Shaping a minibinder for a GCN5-related N-acetyltransferase

How can a small protein cover greasy side chains while also satisfying the polar backbone and charged groups beside them? That is the problem posed by this site on the GCN5-related N-acetyltransferase from Exiguobacterium, a surface built from strands, loops and helices. All structures and outcomes here are computed predictions, and none has been measured.

Target sequence: MIRPLKATDYPELYRLQQQAYRVEADLIGATFFPPLLQSEAALHEEQPAGYITRLDERLVGALTVEGETITRLLVSPDSFRQGIATQLIRHTLEHQALRIVSTAALNEPAITLYRQFGFRPVHQVRRDAIVLVTLERDDALDV

Starting binder, 68 residues: MEVEEFKFSDKLLDAMERISEEFEDEGKGYSSPSEFIEKAWRAMAEEGVPEEEIEDFVEFAKLLMRIT

Co-folded model of the target and the binder:
């Protein structure tokens, strides 16, 4: 069941974030990956908002937003390929517009997923082998 | 599609490695994005990295902090 993220979820969100970002950093070959360097205290101070899902009382998925920008889409590595990310995006779109997300070009599953929801690449930033892609969703689809 | 490329000097990359190691060694991570950026800026300035190059790094790091 997907429900709104609450402040009492932040300790579990931090642990999920560390798990998911470790996988992402390895995927893109990043030796410097600032999202892994956020402290738990900083996460609590950020007060992220969004939606989460649980399986057997374990937090396995989270989507956070800032305005209409997706700031996190996290799925437990143990729960990959169960449609959790798809469900989180769909649920969020039932409650608000989403316009912007960024990801690494090497994260092909994420780019494929975002494109399925109408996000299209609009900006690319390169440093050596690391390529970061910003995708935008056409808000005409929301009207 | 717009494409932007950052090229960073060895001095900047050395400062970044030191900063990353400091956060990992202390086991705490950064307290805020501003703390991270301030420490990185100081380390790079101490290494003699040009201000314009530090500004490019900050722009890249802010985007990297938000990918998912």
């Amino acid at each position: 069941m997907i429900r709104p993220l609450k402040a009492t979820d932040y300790p579990e969100l931090y642990r999920l974030q560390q798990q998911a970002y470790r996988v992402e950093a390895d995927l893109i070959g990043a030796t410097f990956f600032p999202p892994l360097l956020q402290s738990e205290a900083a996460l609590h101070e950020e007060q992220p908002a969004g939606y989460i899902t649980r399986l057997d009382e374990r937090l396995v998925g989270a989507l956070t937003v800032e305005g209409e920008t997706i700031t996190r889409l996290l799925v437990s590595p143990d729960s990959f390929r169960q449609g959790i990310a798809t469900q989180l995006i769909r649920h969020t779109l039932e409650h608000q517009a989403l316009r912007i997300v960024s990801t690494a070009a090497l994260n092909e599953p994420a780019i494929t997923l975002y494109r399925q929801f109408g996000f299209r690449p609009v900006h690319q930033v390169r440093r050596d082998a690391i390529v970061l892609v910003t995708l935008e969703r056409d808000d005409a689809l929301d009207v | 599609m717009e494409v932007e490329e950052f090229k960073f000097s060895d001095k900047l990359l050395d400062a970044m490695e030191r900063i990353s190691e400091e956060f990992e060694d202390e086991g705490k991570g950064y307290s805020s994005p501003s703390e991270f950026i301030e420490k990185a800026w100081r380390a790079m300035a101490e290494e003699g990295v040009p201000e314009e190059e530090i500004e490019d790094f900050v722009e890249f790091a802010k985007l990297l902090m938000r990918i998912t």

Each round makes one or more replacements in the baseline, the best binder so far. Residues belong to the binder unless marked as the target's.

Round 1. F60, in the third helix, rests against target V125, R127 and L132. What does F60R do?

Result: Predicted binding is weaker. No reliable pose emerges, but a positive charge probably fits poorly between hydrophobic side chains and a target arginine.

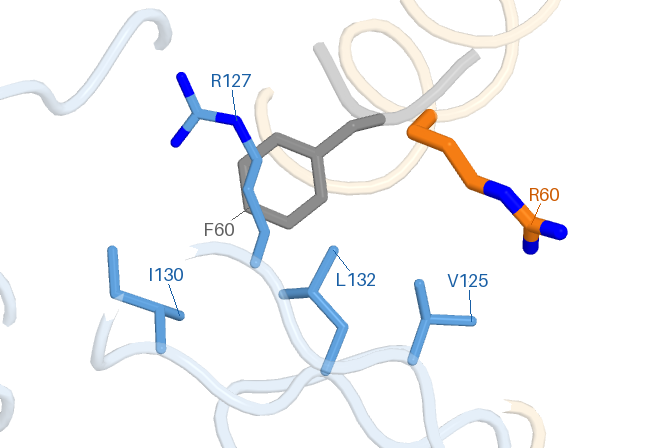
F60R beside target V125, R127 and L132, with the old side chain gray, the new one orange and target residues blue. These views use one predicted model apiece and draw its polar contacts as dashes; the text follows the consensus of the predictions, so the two can differ.

Round 2. Strand residue F6 touches target V125 and pairs with the backbone of target R126. In the helices, M16 meets target F32, L63 target V125 and L132, and M65 target P34. What follows from F6W, M16E, L63P and M65G?

Result: The variant is predicted to bind worse. Its placement is uncertain. Proline and glycine may destabilize the third helix, though no single replacement can be blamed.

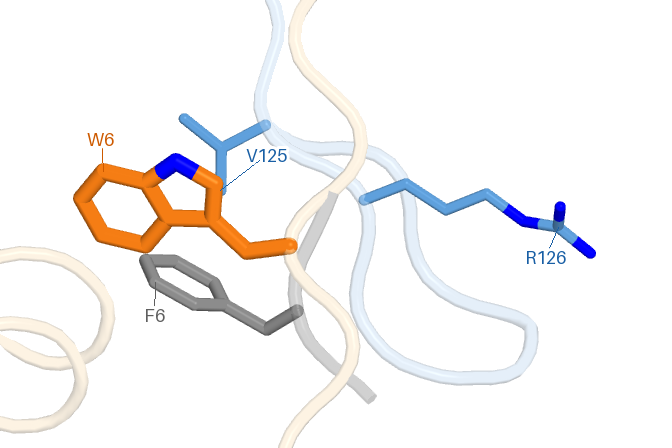
F6W with target V125 and R126.

Round 3. I67, in the tail, contacts target F33, S102, T103 and L132. Does the smaller I67V make a difference?

Result: Predicted binding is about the same, so the baseline stays. Valine keeps these contacts except target S102, while L63 loses target L132. The extra carbon seems dispensable.

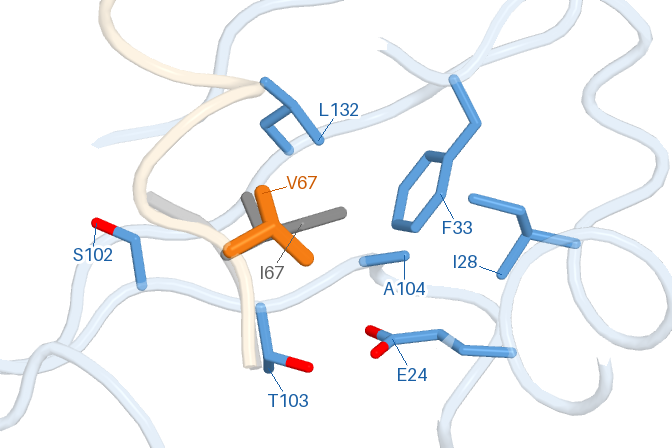
I67V among target F33, S102, T103 and L132.

Round 4. M1 lies along target P121 through Q124, and M65 touches target P34. How do M1S and M65Y fare?

Result: The pair is computed to be unfavorable. Without a trustworthy pose, lost coverage from serine and crowding from tyrosine both remain possible causes.

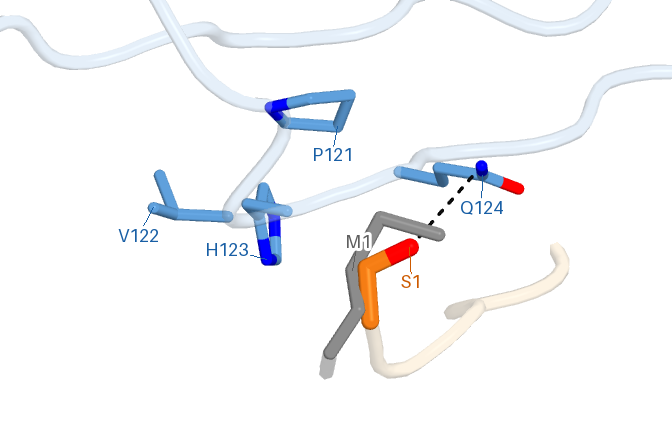
M1S beside target P121 through Q124.

Round 5. Loop residue Y30 lies against target L37 and Q38 and makes backbone hydrogen bonds with target L37 and S39. Terminal T68 touches target R72 and hydrogen-bonds to target L73, S102, T103 and Y114. What about Y30L with T68Y?

Result: They are expected to reduce affinity. The complex cannot be modelled confidently; tyrosine may be too large for the threonine's niche, but Y30L could also contribute.

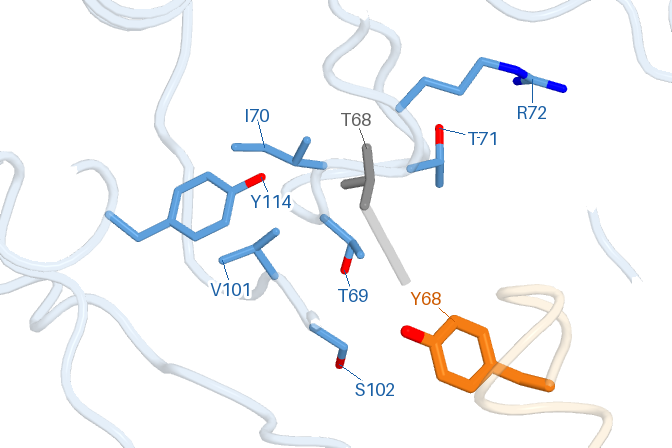
T68Y laid onto the earlier pose, near target R72, S102 and Y114.

Round 6. V3, in the strand, only grazes target Q124. What happens with V3T?

Result: The variant is predicted to bind better and becomes the baseline. T3 rests against target Q124 and hydrogen-bonds to it, although E2 loses its backbone bond to target V122. Threonine keeps valine's strand-friendly branching, so its hydroxyl likely supplies the gain.

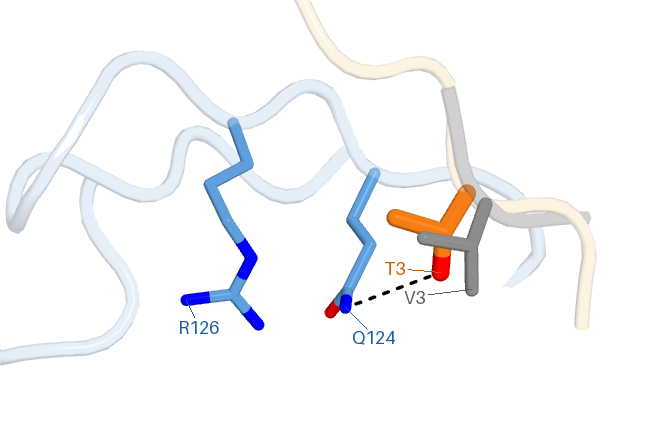
V3T with target Q124 and R126.

Round 7. E4 pairs through its backbone with target Q124 and R126, while L64, in the third helix, covers target F32, F33, P34 and L132. What do E4T and L64M bring?

Result: Predicted binding is stronger, and both carry forward. T4 keeps the pairing, and M64 keeps all but target F32, which F60 now touches. The E2 backbone gains a bond to target H123. Threonine's strand preference or methionine's flexibility could be responsible.

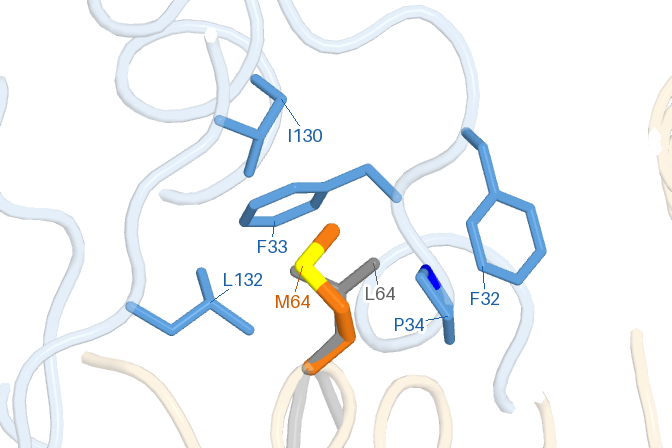
L64M among target F32, F33, P34 and L132.

Round 8. E2 hydrogen-bonds through its backbone to target H123 and Q124, and T3 bonds to target Q124. L13, in the first helix, brushes target R127, and F60 contacts target F32, R127, I130 and L132. How do E2V, T3N, L13W and F60M compare?

Result: The set is computed to be unfavorable. V2 and N3 still bond to target Q124, and W13 reaches target F32 and R127, but M60 retains only target R127. Losing the ring at position 60 may outweigh the additions.

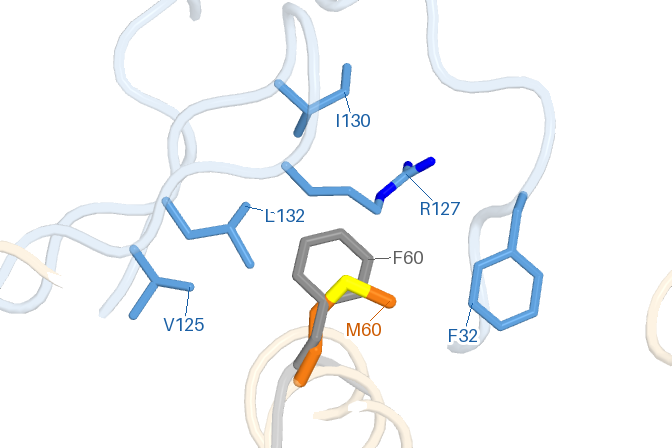
F60M with target F32, R127, I130 and L132.

Round 9. F60 sits among target F32, R127, I130 and L132. What does adding a hydroxyl, F60Y, do?

Result: It is expected to enhance affinity and joins the baseline. Y60 gives up target I130, keeps the others and hydrogen-bonds to target R127. Tyrosine probably suits this mixed patch by offering both a ring and a polar tip.

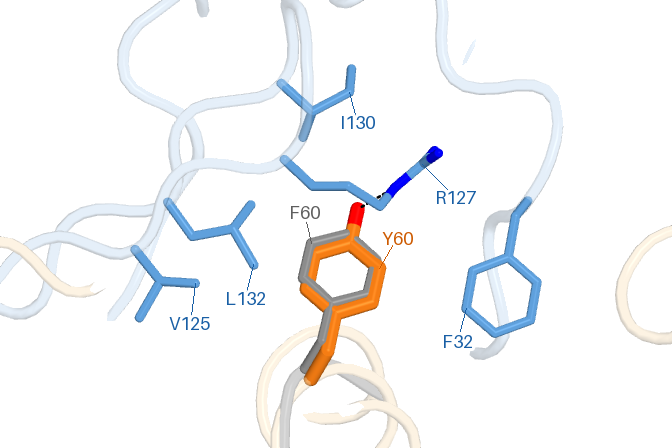
F60Y with target F32, R127, I130 and L132.

Round 10. E2 leans on target H123, with backbone bonds to target H123 and Q124. Does reversing its charge, E2K, matter?

Result: Predicted binding is essentially unchanged, and the baseline holds. K2 still touches target H123 and pairs with target V122 and Q124, suggesting that backbone matters more than charge here.

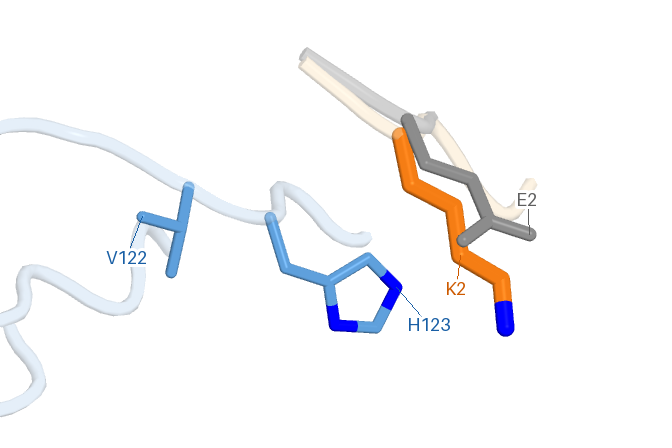
E2K beside target V122 and H123.

Round 11. Strand residue E5 touches target R126, and Y30 holds target L37 through S39. What is the effect of E5V and Y30R?

Result: The variant is predicted to bind worse. V5 hardly reaches target R126, and R30 merely skims target S39. S31 gains a backbone bond to target S39, apparently too little compensation.

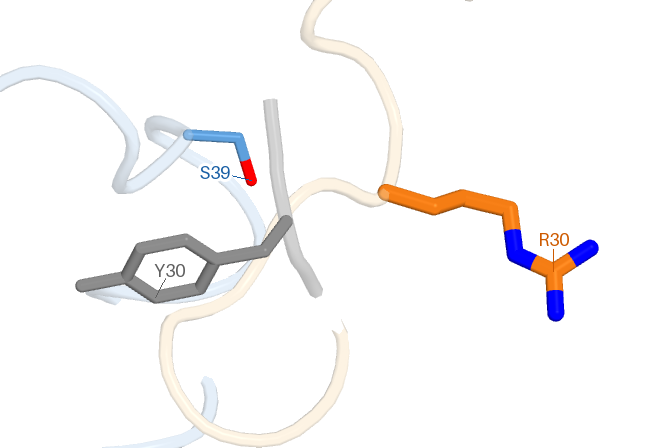
Y30R near target S39, with the old binder laid onto the new pose.

Round 12. T3 hydrogen-bonds to target Q124, T4 to target H123 and Y60 to target R127. R66, ending the third helix, forms a salt bridge with target E66. What do T3V, T4E, Y60F and R66E produce?

Result: Predicted binding is far weaker. Those bonds and the salt bridge vanish, although E4 keeps its backbone pairing. Their combined loss, perhaps with repulsion between binder E66 and target E66, is the likely cause.

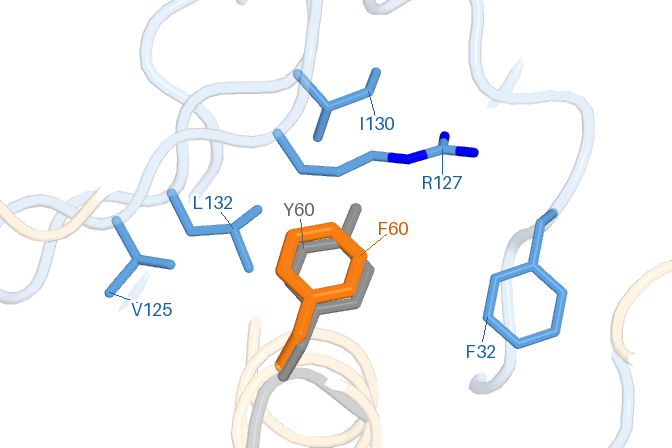
Y60F with target R127, I130 and L132.

Round 13. E2 and T3 both bond to target Q124, L63 touches target V125 and L132, and I67 meets target F33, S102, T103 and L132. How do E2K, T3V, L63S and I67L fare?

Result: The set is computed to be favorable, and all four carry forward. K2 adds pairing with target V122, V3 shifts to target R126, and S63 makes little contact. L67 loses target S102, but its backbone bonds to target Y21. T68 loses its bond to target T103 while settling against target I70 and T71. A reseated tail may explain the gain, though this round isolates no replacement.

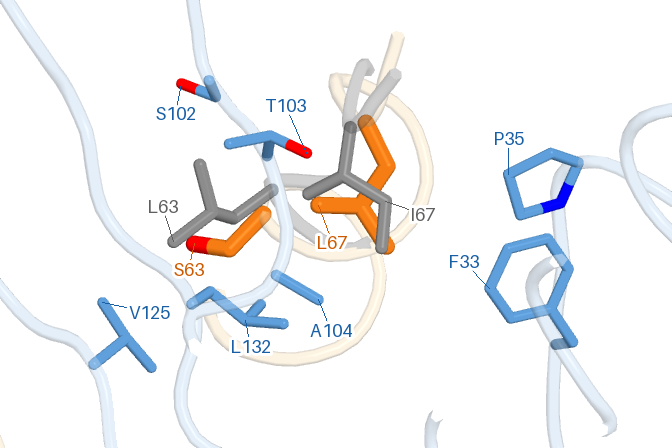
I67L and L63S with target F33, T103, V125 and L132.

Round 14. Loop residue S31 is at the fringe of target S39 and A42. What does S31K change?

Result: Predicted affinity stays about level, and S31 remains. Lysine is just as peripheral, probably facing solvent.

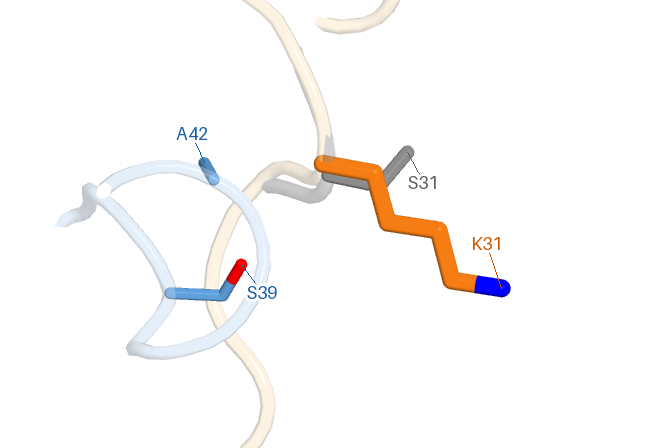
S31K near target S39 and A42.

Round 15. Y60 touches target F32 and R127 and hydrogen-bonds to the latter. What happens with Y60N?

Result: The variant is predicted to bind far worse. No dependable pose is found. Asparagine can also form hydrogen bonds, so the missing ring and shorter reach are the likely problem.

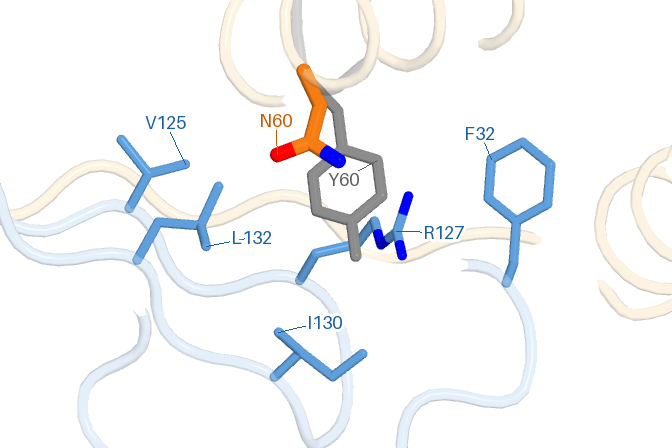
Y60N with target F32, R127 and L132.

Round 16. Loop residues K28 and G29 lightly brush target Q38 and S39. M64 covers target F32, F33, P34 and L132, while T68 nestles by target I70 through R72 and bonds to target L73, S102 and Y114. What about K28A, G29Y, M64V and T68K?

Result: They are expected to reduce affinity greatly. The binder cannot be placed with confidence. As in round 5, a larger residue at position 68 is a suspect, but the other replacements cloud the answer.

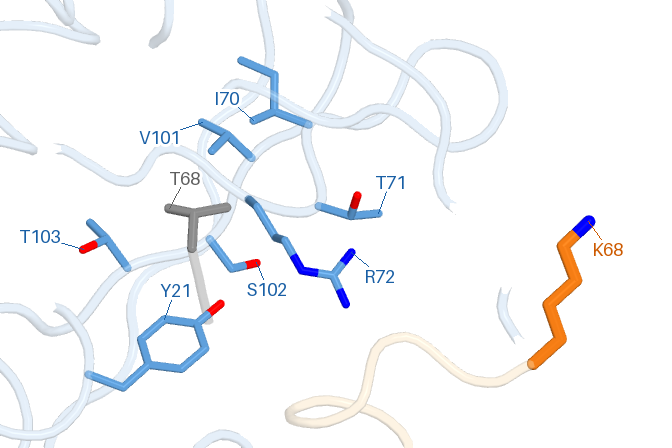
T68K laid onto the earlier pose, near target I70, T71, R72 and S102.

Round 17. Binder E24, in the first helix, touches target L37, and F36, in the second, touches target F32. What do E24L and F36L do?

Result: Predicted binding is stronger, and both are kept. L24 spans target L36 and L37, while binder L36 meets target F32 and P34. S20 and A61 gain target F32 as M64 leaves it, and S20 bonds to the backbone of target T31. Together the leucines probably fit this hydrophobic ridge more closely.

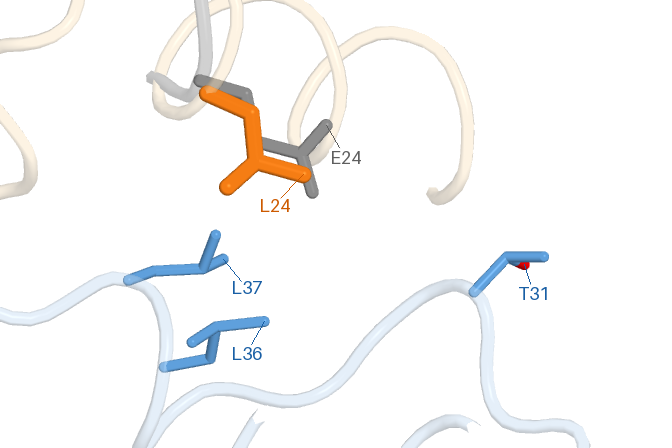
E24L with target T31, L36 and L37.

The round 17 design is the best overall, predicted to bind far better than the start and with a confidently modelled interface. It carries E2K, E4T, E24L, F36L, F60Y, L63S, L64M and I67L.

Final binder: MKVTEFKFSDKLLDAMERISEEFLDEGKGYSSPSELIEKAWRAMAEEGVPEEEIEDFVEYAKSMMRLT

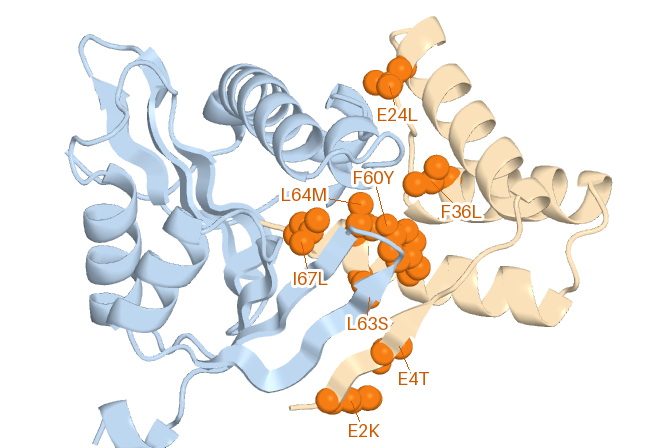
The final complex, with the target pale blue, the binder pale orange and side chains that differ from the start as orange spheres.

What does this target want? The predictions favor a binder strand whose positions 2, 4 and 6 pair with the backbone of target V122, Q124 and R126. Either charge serves at position 2, and threonine suits position 4. They also favor hydrophobic cover for target F32 through L37, supplied by M16, F23, L24, binder L36, F57, M64 and M65, with Y30 holding target L37 through S39.

The clearest preference is for an aromatic ring at position 60, ideally a tyrosine that bonds to target R127; arginine and asparagine are to be avoided there. The tail is modelled best with an aliphatic residue at 67 and a small, hydrogen-bonding threonine at 68. Less certainly, since the evidence comes from combined replacements, the predictions discourage enlarging T68, replacing Y30, reversing the charge of R66 and putting proline or glycine in the third helix.